A protein surface made of helices and an intervening loop poses two chemical problems at once: its nonpolar side chains must be covered, and any backbone groups taken out of water need new hydrogen-bond partners. A nanobody faces both at this site on bacterial holo-[acyl-carrier-protein] synthase.

Target: MAVIGVGIDVCDLDRFAASMERTPGLRDRLFTPAEAARPLASLAARFAAKEALAKALGAPAGLAWHDAEVFSEESGRPRFDLRGTVRARADQLGVVHVHVSLSHDAGIASAVVVLES

Starting nanobody: QVQLQESGGGLVQAGGSLRLSCAASGNINSITAMGWYRQAPGKEREFVASITSKGNTLYADSVKGRFTISRDNAKNTVYLQMNSLKPEDTAVYYCAVFVRLNPRSPFELPYWGQGTQVTVSS

Co-folded model of the target and the binder:
Amino acid sequence: MAVIGVGIDVCDLDRFAASMERTPGLRDRLFTPAEAARPLASLAARFAAKEALAKALGAPAGLAWHDAEVFSEESGRPRFDLRGTVRARADQLGVVHVHVSLSHDAGIASAVVVLES
Amino acid sequence: QVQLQESGGGLVQAGGSLRLSCAASGNINSITAMGWYRQAPGKEREFVASITSKGNTLYADSVKGRFTISRDNAKNTVYLQMNSLKPEDTAVYYCAVFVRLNPRSPFELPYWGQGTQVTVSS
């Protein structure tokens, strides 16, 4: 097995909140119905996670927001469910395992993604 | 602000071929990729294939090796050559364009055409 890609992203909570307020419907455009009900800080972390995932995949054009869903295991551990365009890109690169970690503190949400073969 | 015109659907026997085309017009400057989704009766819309303005392609596993996507950048037109068609390929095929919301974000939103019916009989 080998590391195929790594991505990291940080998201300012106040700026994220302002963007959501400024653009009605943005929440539903970025997040699946399962994700969209979560609190703002959780959404900012998921936004950072999707950005980090896209960077790890090489930041190609044509990745749809809803094709990367973050869910939590019963333990609270975040996981990705990859579909459609994102699944197709991951398969193209030979990705077998997707690792994600989320954090938020000091007004910042952050995420790191590691892709393994 | 983007208008999509699909064509090329129809009825074909299993093992046959069809070629779909889709022309984009209007506010096309923000389009980074074009592609195709499909929706069979009672199923969710699923990704089929896409191609970027630079020619990079993605395919769903179910169509890989049978379908080929291509693009004419001068005409803002995408084509889907569908070979070795199976009854399972029967669906409404939707042209999709991918538009970047924020230049700093790599993720995009798809916008859909009205669709064209493809029916593959046994």

Every structure here, and every gain, loss or tie, is computed rather than measured. Numbering is sequential along each chain and follows no antibody scheme. Replacements are always in the binder, and each trial starts from the best design so far.

The first trial, E108V, alters a CDR3 glutamate that hydrogen-bonds to the backbone of target Gly62 and pairs its own backbone with those of Leu63 and Trp65. The predicted verdict is an impaired binder. Valine keeps the backbone pairing and rests against Gly62 and Leu63, but loses the bond to Gly62, a likely cause.

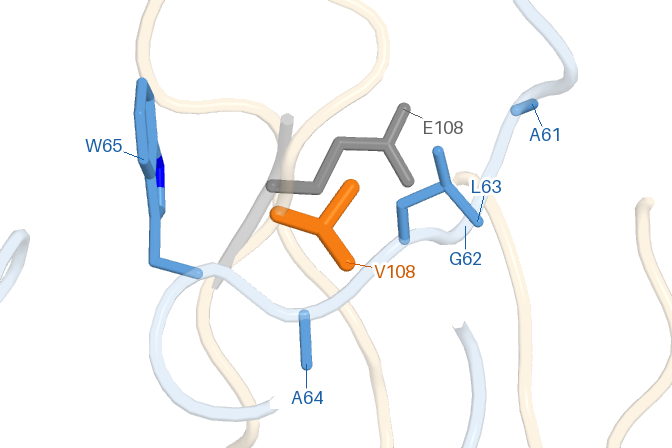
E108V beside target Gly62, Leu63 and Trp65, with the old side chain gray, the new one orange and target residues blue. Each close-up shows one of several predicted models, with close polar atoms joined by dashes; the text counts only contacts that most of the models share.

F107M replaces a CDR3 ring lodged among target Lys50, Ala54, Leu63, Ala64, Trp65, Ala68 and Val86. In short, better binding is predicted, and F107M is carried forward. Methionine gives up Ala64, Ala68 and Val86 but gains a backbone hydrogen bond to Trp65, while binder Leu101 reaches target Phe47 and Trp65. A flexible chain may let the loop settle more comfortably.

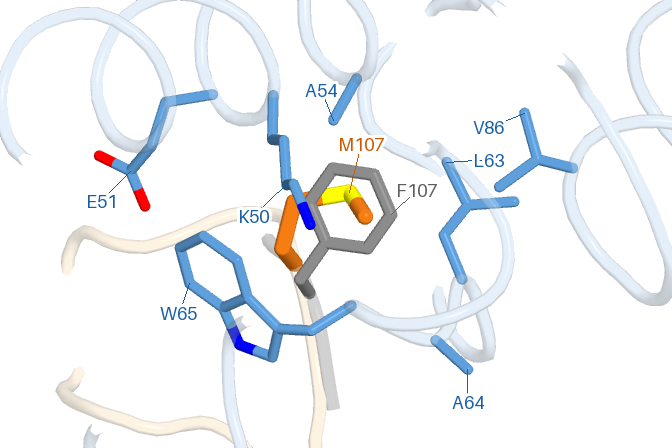
F107M among target Lys50, Ala54, Leu63 and Trp65.

S105L removes a CDR3 hydroxyl at a position that hydrogen-bonds to target Glu51. Given this replacement, the binder is expected to bind about as before, and it is not kept. Leucine lies against target Phe47 and Glu51, so nonpolar contact may offset the lost bond.

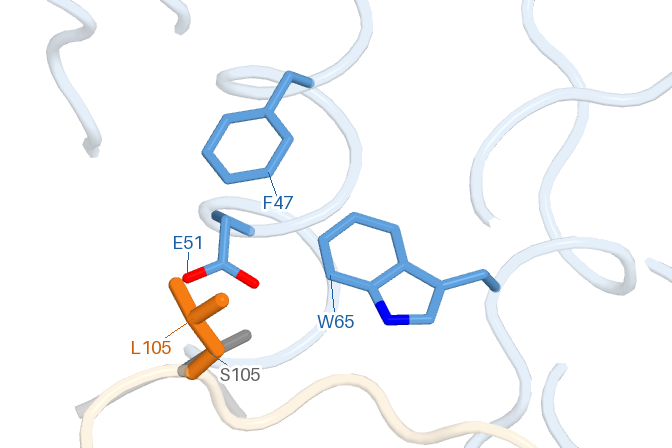
S105L near target Phe47, Glu51 and Trp65.

T57S, S105D, M107W and Y111I come together. Binder Thr57 in CDR2 bonds through its backbone to target Gln92, Ser105 bonds to Glu51, Met107 fills its pocket, and Tyr111 grazes Arg29. The set is predicted to impair binding greatly. Asp105 puts negative charge beside Glu51, and Trp107, despite wider contacts, may crowd the pocket; neither effect is isolated.

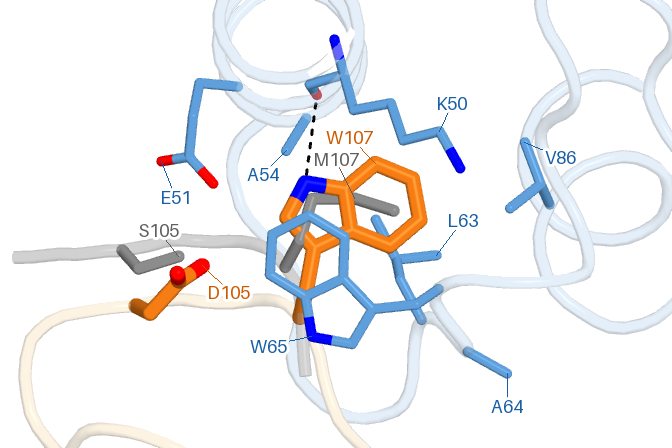
M107W and S105D with target Lys50, Glu51 and Trp65.

E108L replaces the glutamate that touches target Ala61 and bonds to Gly62. Relative to the best design so far, the modelled binder is much poorer. Leucine, like valine, preserves the backbone pairing but merely touches Gly62, suggesting that nonpolar contact cannot stand in for this hydrogen bond.

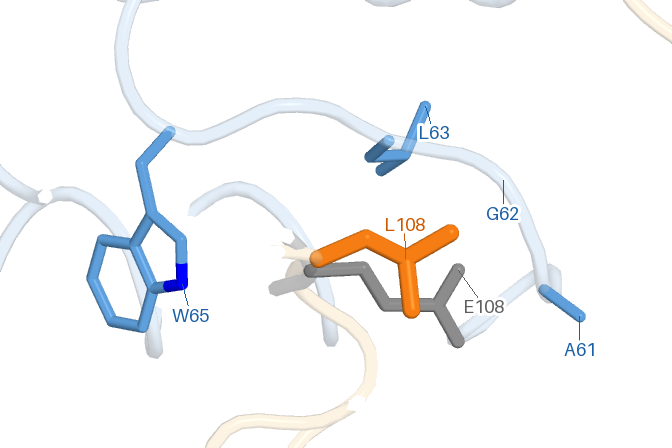
E108L beside target Ala61, Gly62, Leu63 and Trp65.

T57I and Y111F alter the residues that respectively bond to target Gln92 and graze Arg29. The pair leaves predicted potency about equal and is set aside. Phe111 leans on Arg29, and Ile57 retains the bond, plausibly because it needs only backbone atoms.

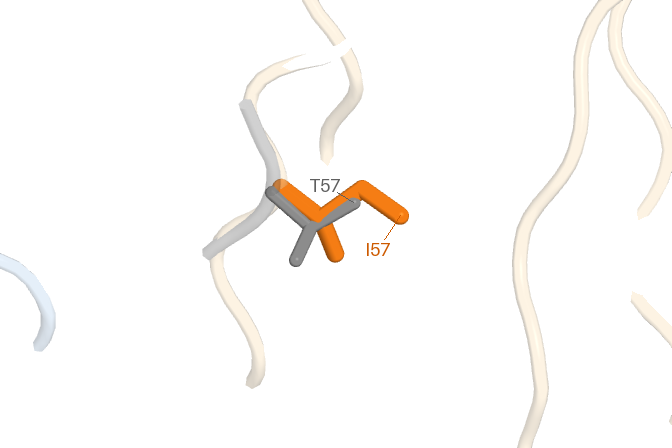
T57I, with no target residue near enough to be drawn.

L58F, F98M, S105K and L109M span two loops. In CDR2, Leu58 covers target Ala88 and Arg89; in CDR3, Phe98 meets Gly62 and Thr85, Ser105 bonds to Glu51, and Leu109 meets Arg29 and Trp65. The computed verdict is a severely impaired binder. Lys105 gains a salt bridge to target Asp9, but Phe58 loses Arg89, Met98 loses Thr85, and the bond to Gln92 disappears. Disturbed contact along that target helix may outweigh the new ion pair.

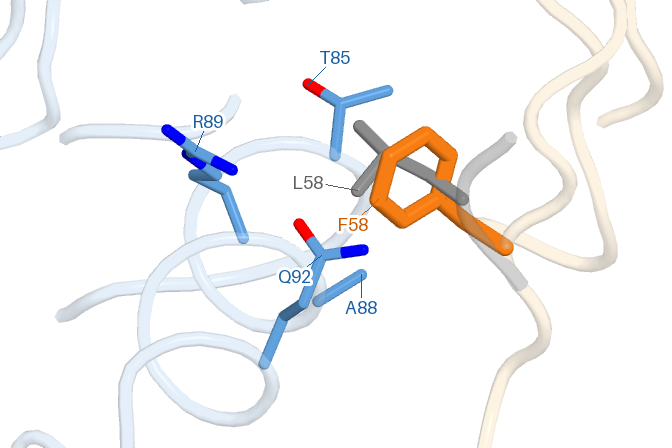
L58F with target Thr85, Ala88, Arg89 and Gln92.

A33L, L58H, L101R and L109F revisit Leu58 and Leu109, and also change CDR1 Ala33, which skims target Gly62, and Leu101, which touches target Leu30, Phe47 and Trp65. The prediction, briefly, is far worse binding. His58 leaves Ala88 and Arg89, and Arg101 approaches the positive target Arg29. Lost packing and repulsion are both plausible causes.

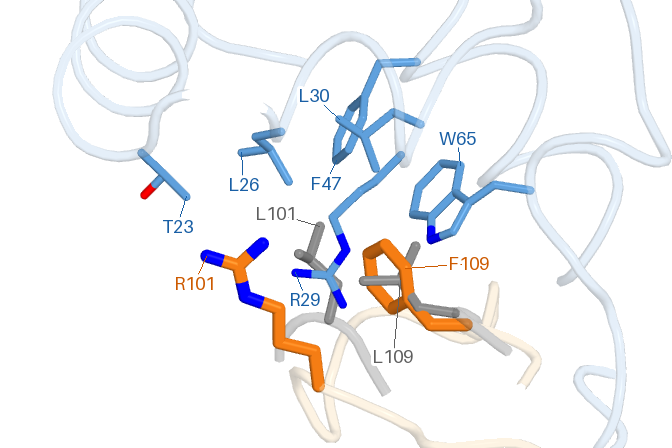
L109F and L101R near target Arg29, Leu30, Phe47 and Trp65.

L58W and S105A enlarge the residue on target Ala88 and Arg89 and remove the serine bonded to Glu51. With both, the nanobody is expected to bind far worse. No reliable bound arrangement emerges, so contacts cannot explain the result.

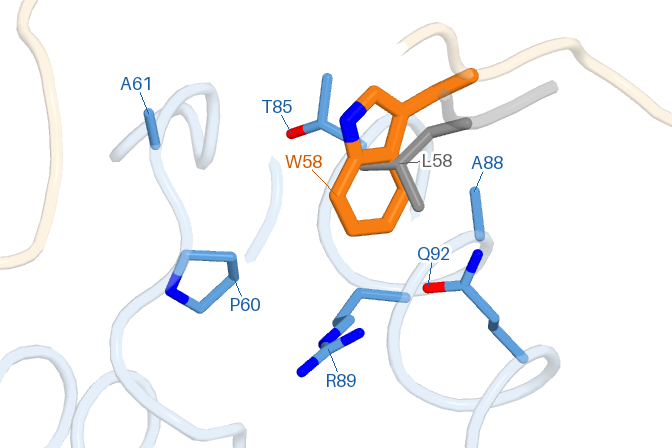
L58W with target Thr85, Ala88, Arg89 and Gln92.

L109I and P110Y change CDR3 neighbours, the first touching target Arg29 and Trp65, the second Ala64. Together they impair computed binding. Those contacts persist, although binder Leu101 loses target Phe47. Removing proline's constraint might loosen the loop, but the contacts give no clear answer.

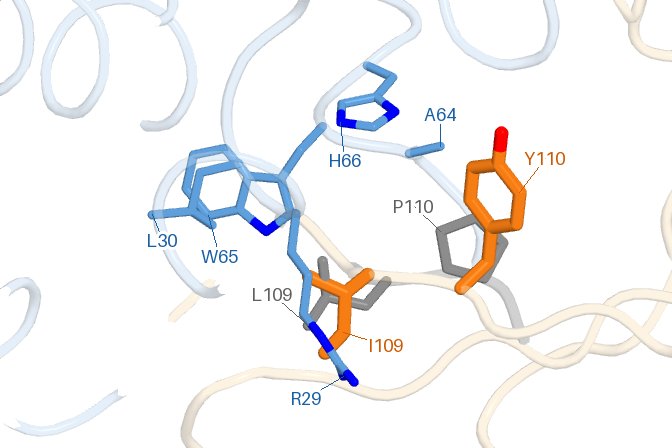
L109I and P110Y beside target Arg29, Ala64 and Trp65.

Y59F, R100W, S105L and P106L are tried jointly. Binder Tyr59 and Arg100 only brush target Ala88 and Ala59 respectively, Ser105 bonds to Glu51, and Pro106 rests on Glu51, Ala54 and Ala59. Against the best design so far, this makes a better predicted binder, and all four are carried forward. Leu105 covers target Phe47 and Glu51, Leu106 reaches Lys55, and the backbones of Leu106 and Met107 bond to Glu51. Replacing proline frees a backbone NH, which may help; S105L alone was neutral, but no replacement can claim sole credit.

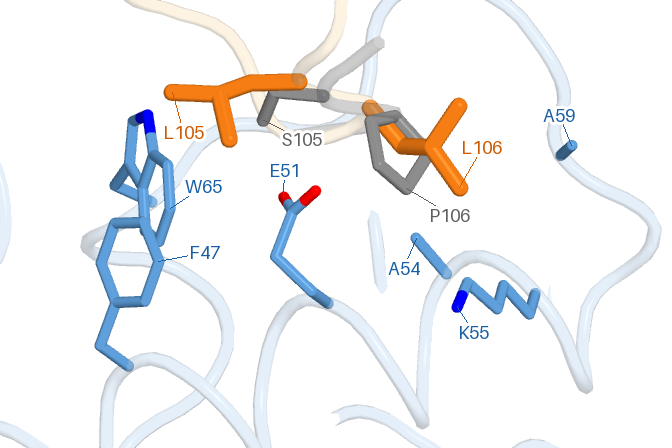
P106L and S105L with target Phe47, Glu51, Ala54 and Lys55.

A33R, T52A, L58Y and F98V alter two residues in faint contact with target Gly62 and Ala61, plus Leu58 on Ala88 and Arg89 and Phe98 on Gly62 and Thr85. The modelled verdict is a greatly impaired binder. The nanobody shifts: Tyr58 moves to Ala61, Val98 has no lasting contact, and framework Phe47 leaves target Gly84 and Thr85. The hold on that helix appears to be disrupted.

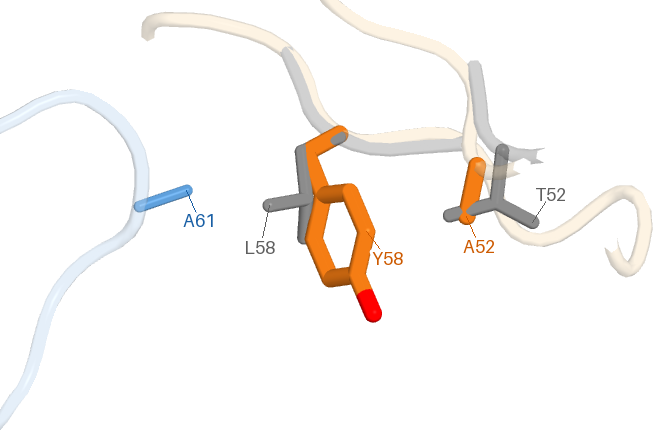
L58Y and T52A near target Ala61, with the old binder laid onto the new pose.

T32G, F98V, P110I and Y111E follow. CDR1 Thr32 skims target Ala61 and Gly62, Phe98 spans Gly62 and Thr85, Pro110 touches Ala64, and Tyr111 now hydrogen-bonds to Arg29. In brief, much worse binding is expected. Glu111 forms a salt bridge with Arg29, but Val98 falls short of Thr85, one possible cost among several.

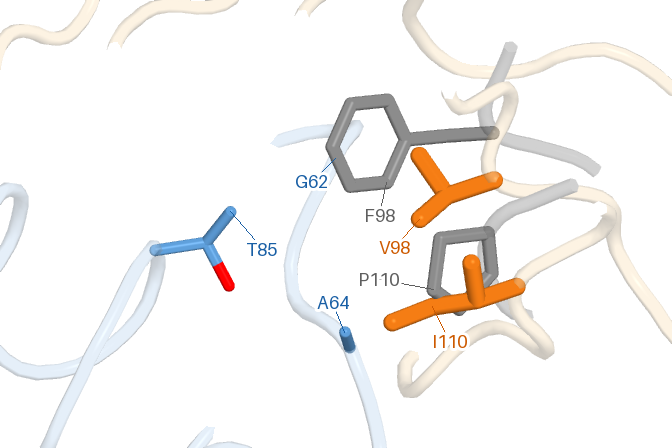
F98V and P110I with target Gly62, Ala64 and Thr85.

F98H and Y111A replace the same two aromatic residues, one on target Gly62 and Thr85, the other bonded to Arg29. So changed, the nanobody is predicted to bind far more weakly. His98 bonds to the Gly62 backbone but loses Thr85, and Ala111 lets go of Arg29. Either loss could matter.

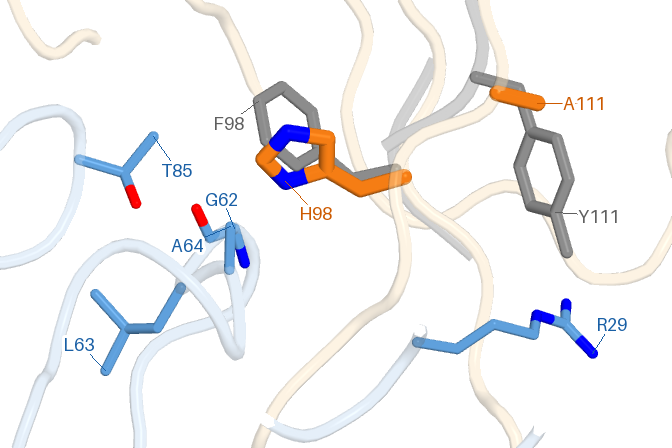
F98H and Y111A near target Arg29, Gly62 and Thr85.

T32D and W100R change the threonine skimming target Ala61 and Gly62 and restore arginine where tryptophan has no stable partner. The pair improves predicted binding and is carried forward. Binder Asp32 and Ala33 settle against Ala61, and Leu101 gains target Leu30, while Arg100 finds no lasting contact. Closer CDR1 packing may contribute, though the two replacements are not separated.

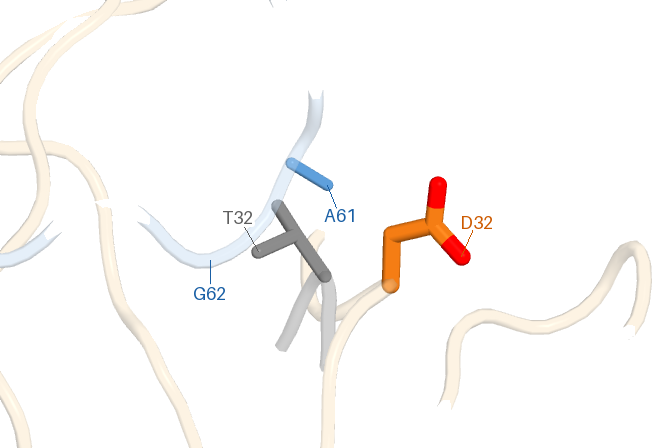
T32D beside target Ala61 and Gly62.

L109V shortens the side chain lying on target Arg29 and Trp65. Compared with the best design so far, the modelled binder is roughly equivalent, and valine is not adopted. Both contacts become faint, suggesting that close packing here adds little.

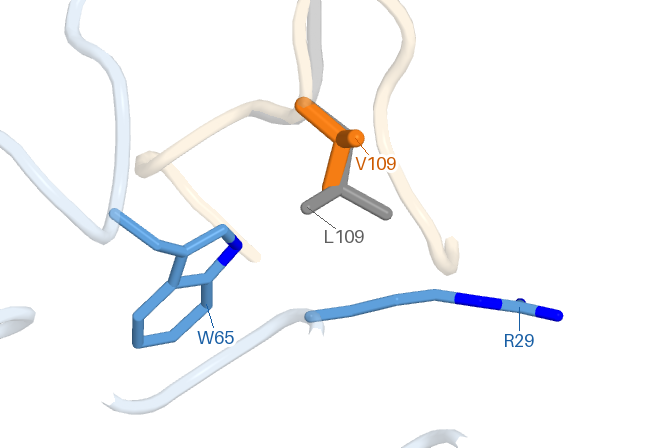
L109V with target Arg29 and Trp65.

T52S trims a CDR2 residue that only brushes target Ala61. Predicted potency stays about the same, and threonine remains. Serine brushes Ala61 too, so the methyl group seems dispensable, although binder Asp32 loses its contact there.

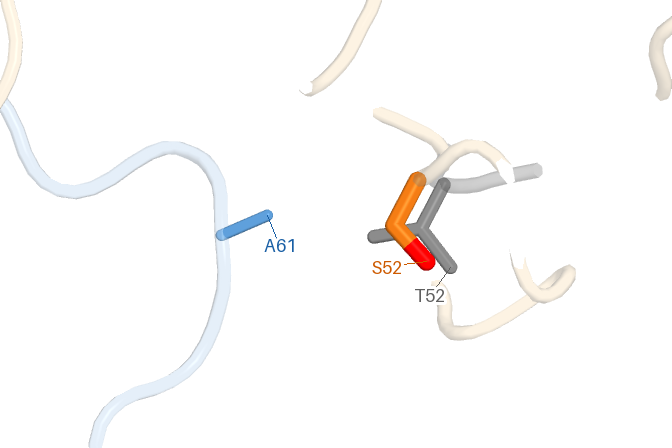
T52S near target Ala61.

The best design overall carries T32D, Y59F, S105L, P106L and F107M. It is predicted to bind far better than the start, with a confidently modelled interface.

Final nanobody: QVQLQESGGGLVQAGGSLRLSCAASGNINSIDAMGWYRQAPGKEREFVASITSKGNTLFADSVKGRFTISRDNAKNTVYLQMNSLKPEDTAVYYCAVFVRLNPRLLMELPYWGQGTQVTVSS

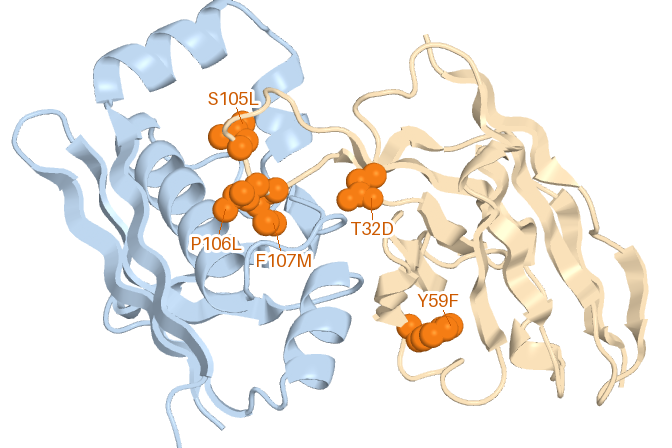
The final complex, with the target pale blue, the binder pale orange and side chains that differ from the start as orange spheres.

The predictions favor an interface carried by CDR3, with flexible methionine at binder position 107 in the pocket by target Leu63 and Trp65, and glutamate at 108 to bond with the Gly62 backbone. Leucines at 105 and 106, adopted within a group, cover the helix around target Glu51 while the binder's backbone supplies hydrogen bonds. Alongside, the favored designs keep Leu58, Phe98 and framework Phe47 against the target stretch from Gly84 to Arg89, Leu101 on nonpolar neighbours, and Pro110 on Ala64, with Asp32 meeting Ala61 at the edge. Binder positions 52, 57 and 109 tolerate some change.

The predictions disfavor aliphatic replacements at 108. On the less direct evidence of combined replacements, they also disfavor rings at 58, smaller or more polar residues at 98, tryptophan at 107, and like charges beside target Glu51 or Arg29. A new salt bridge does not rescue predicted binding in either design that gains one while losing established packing.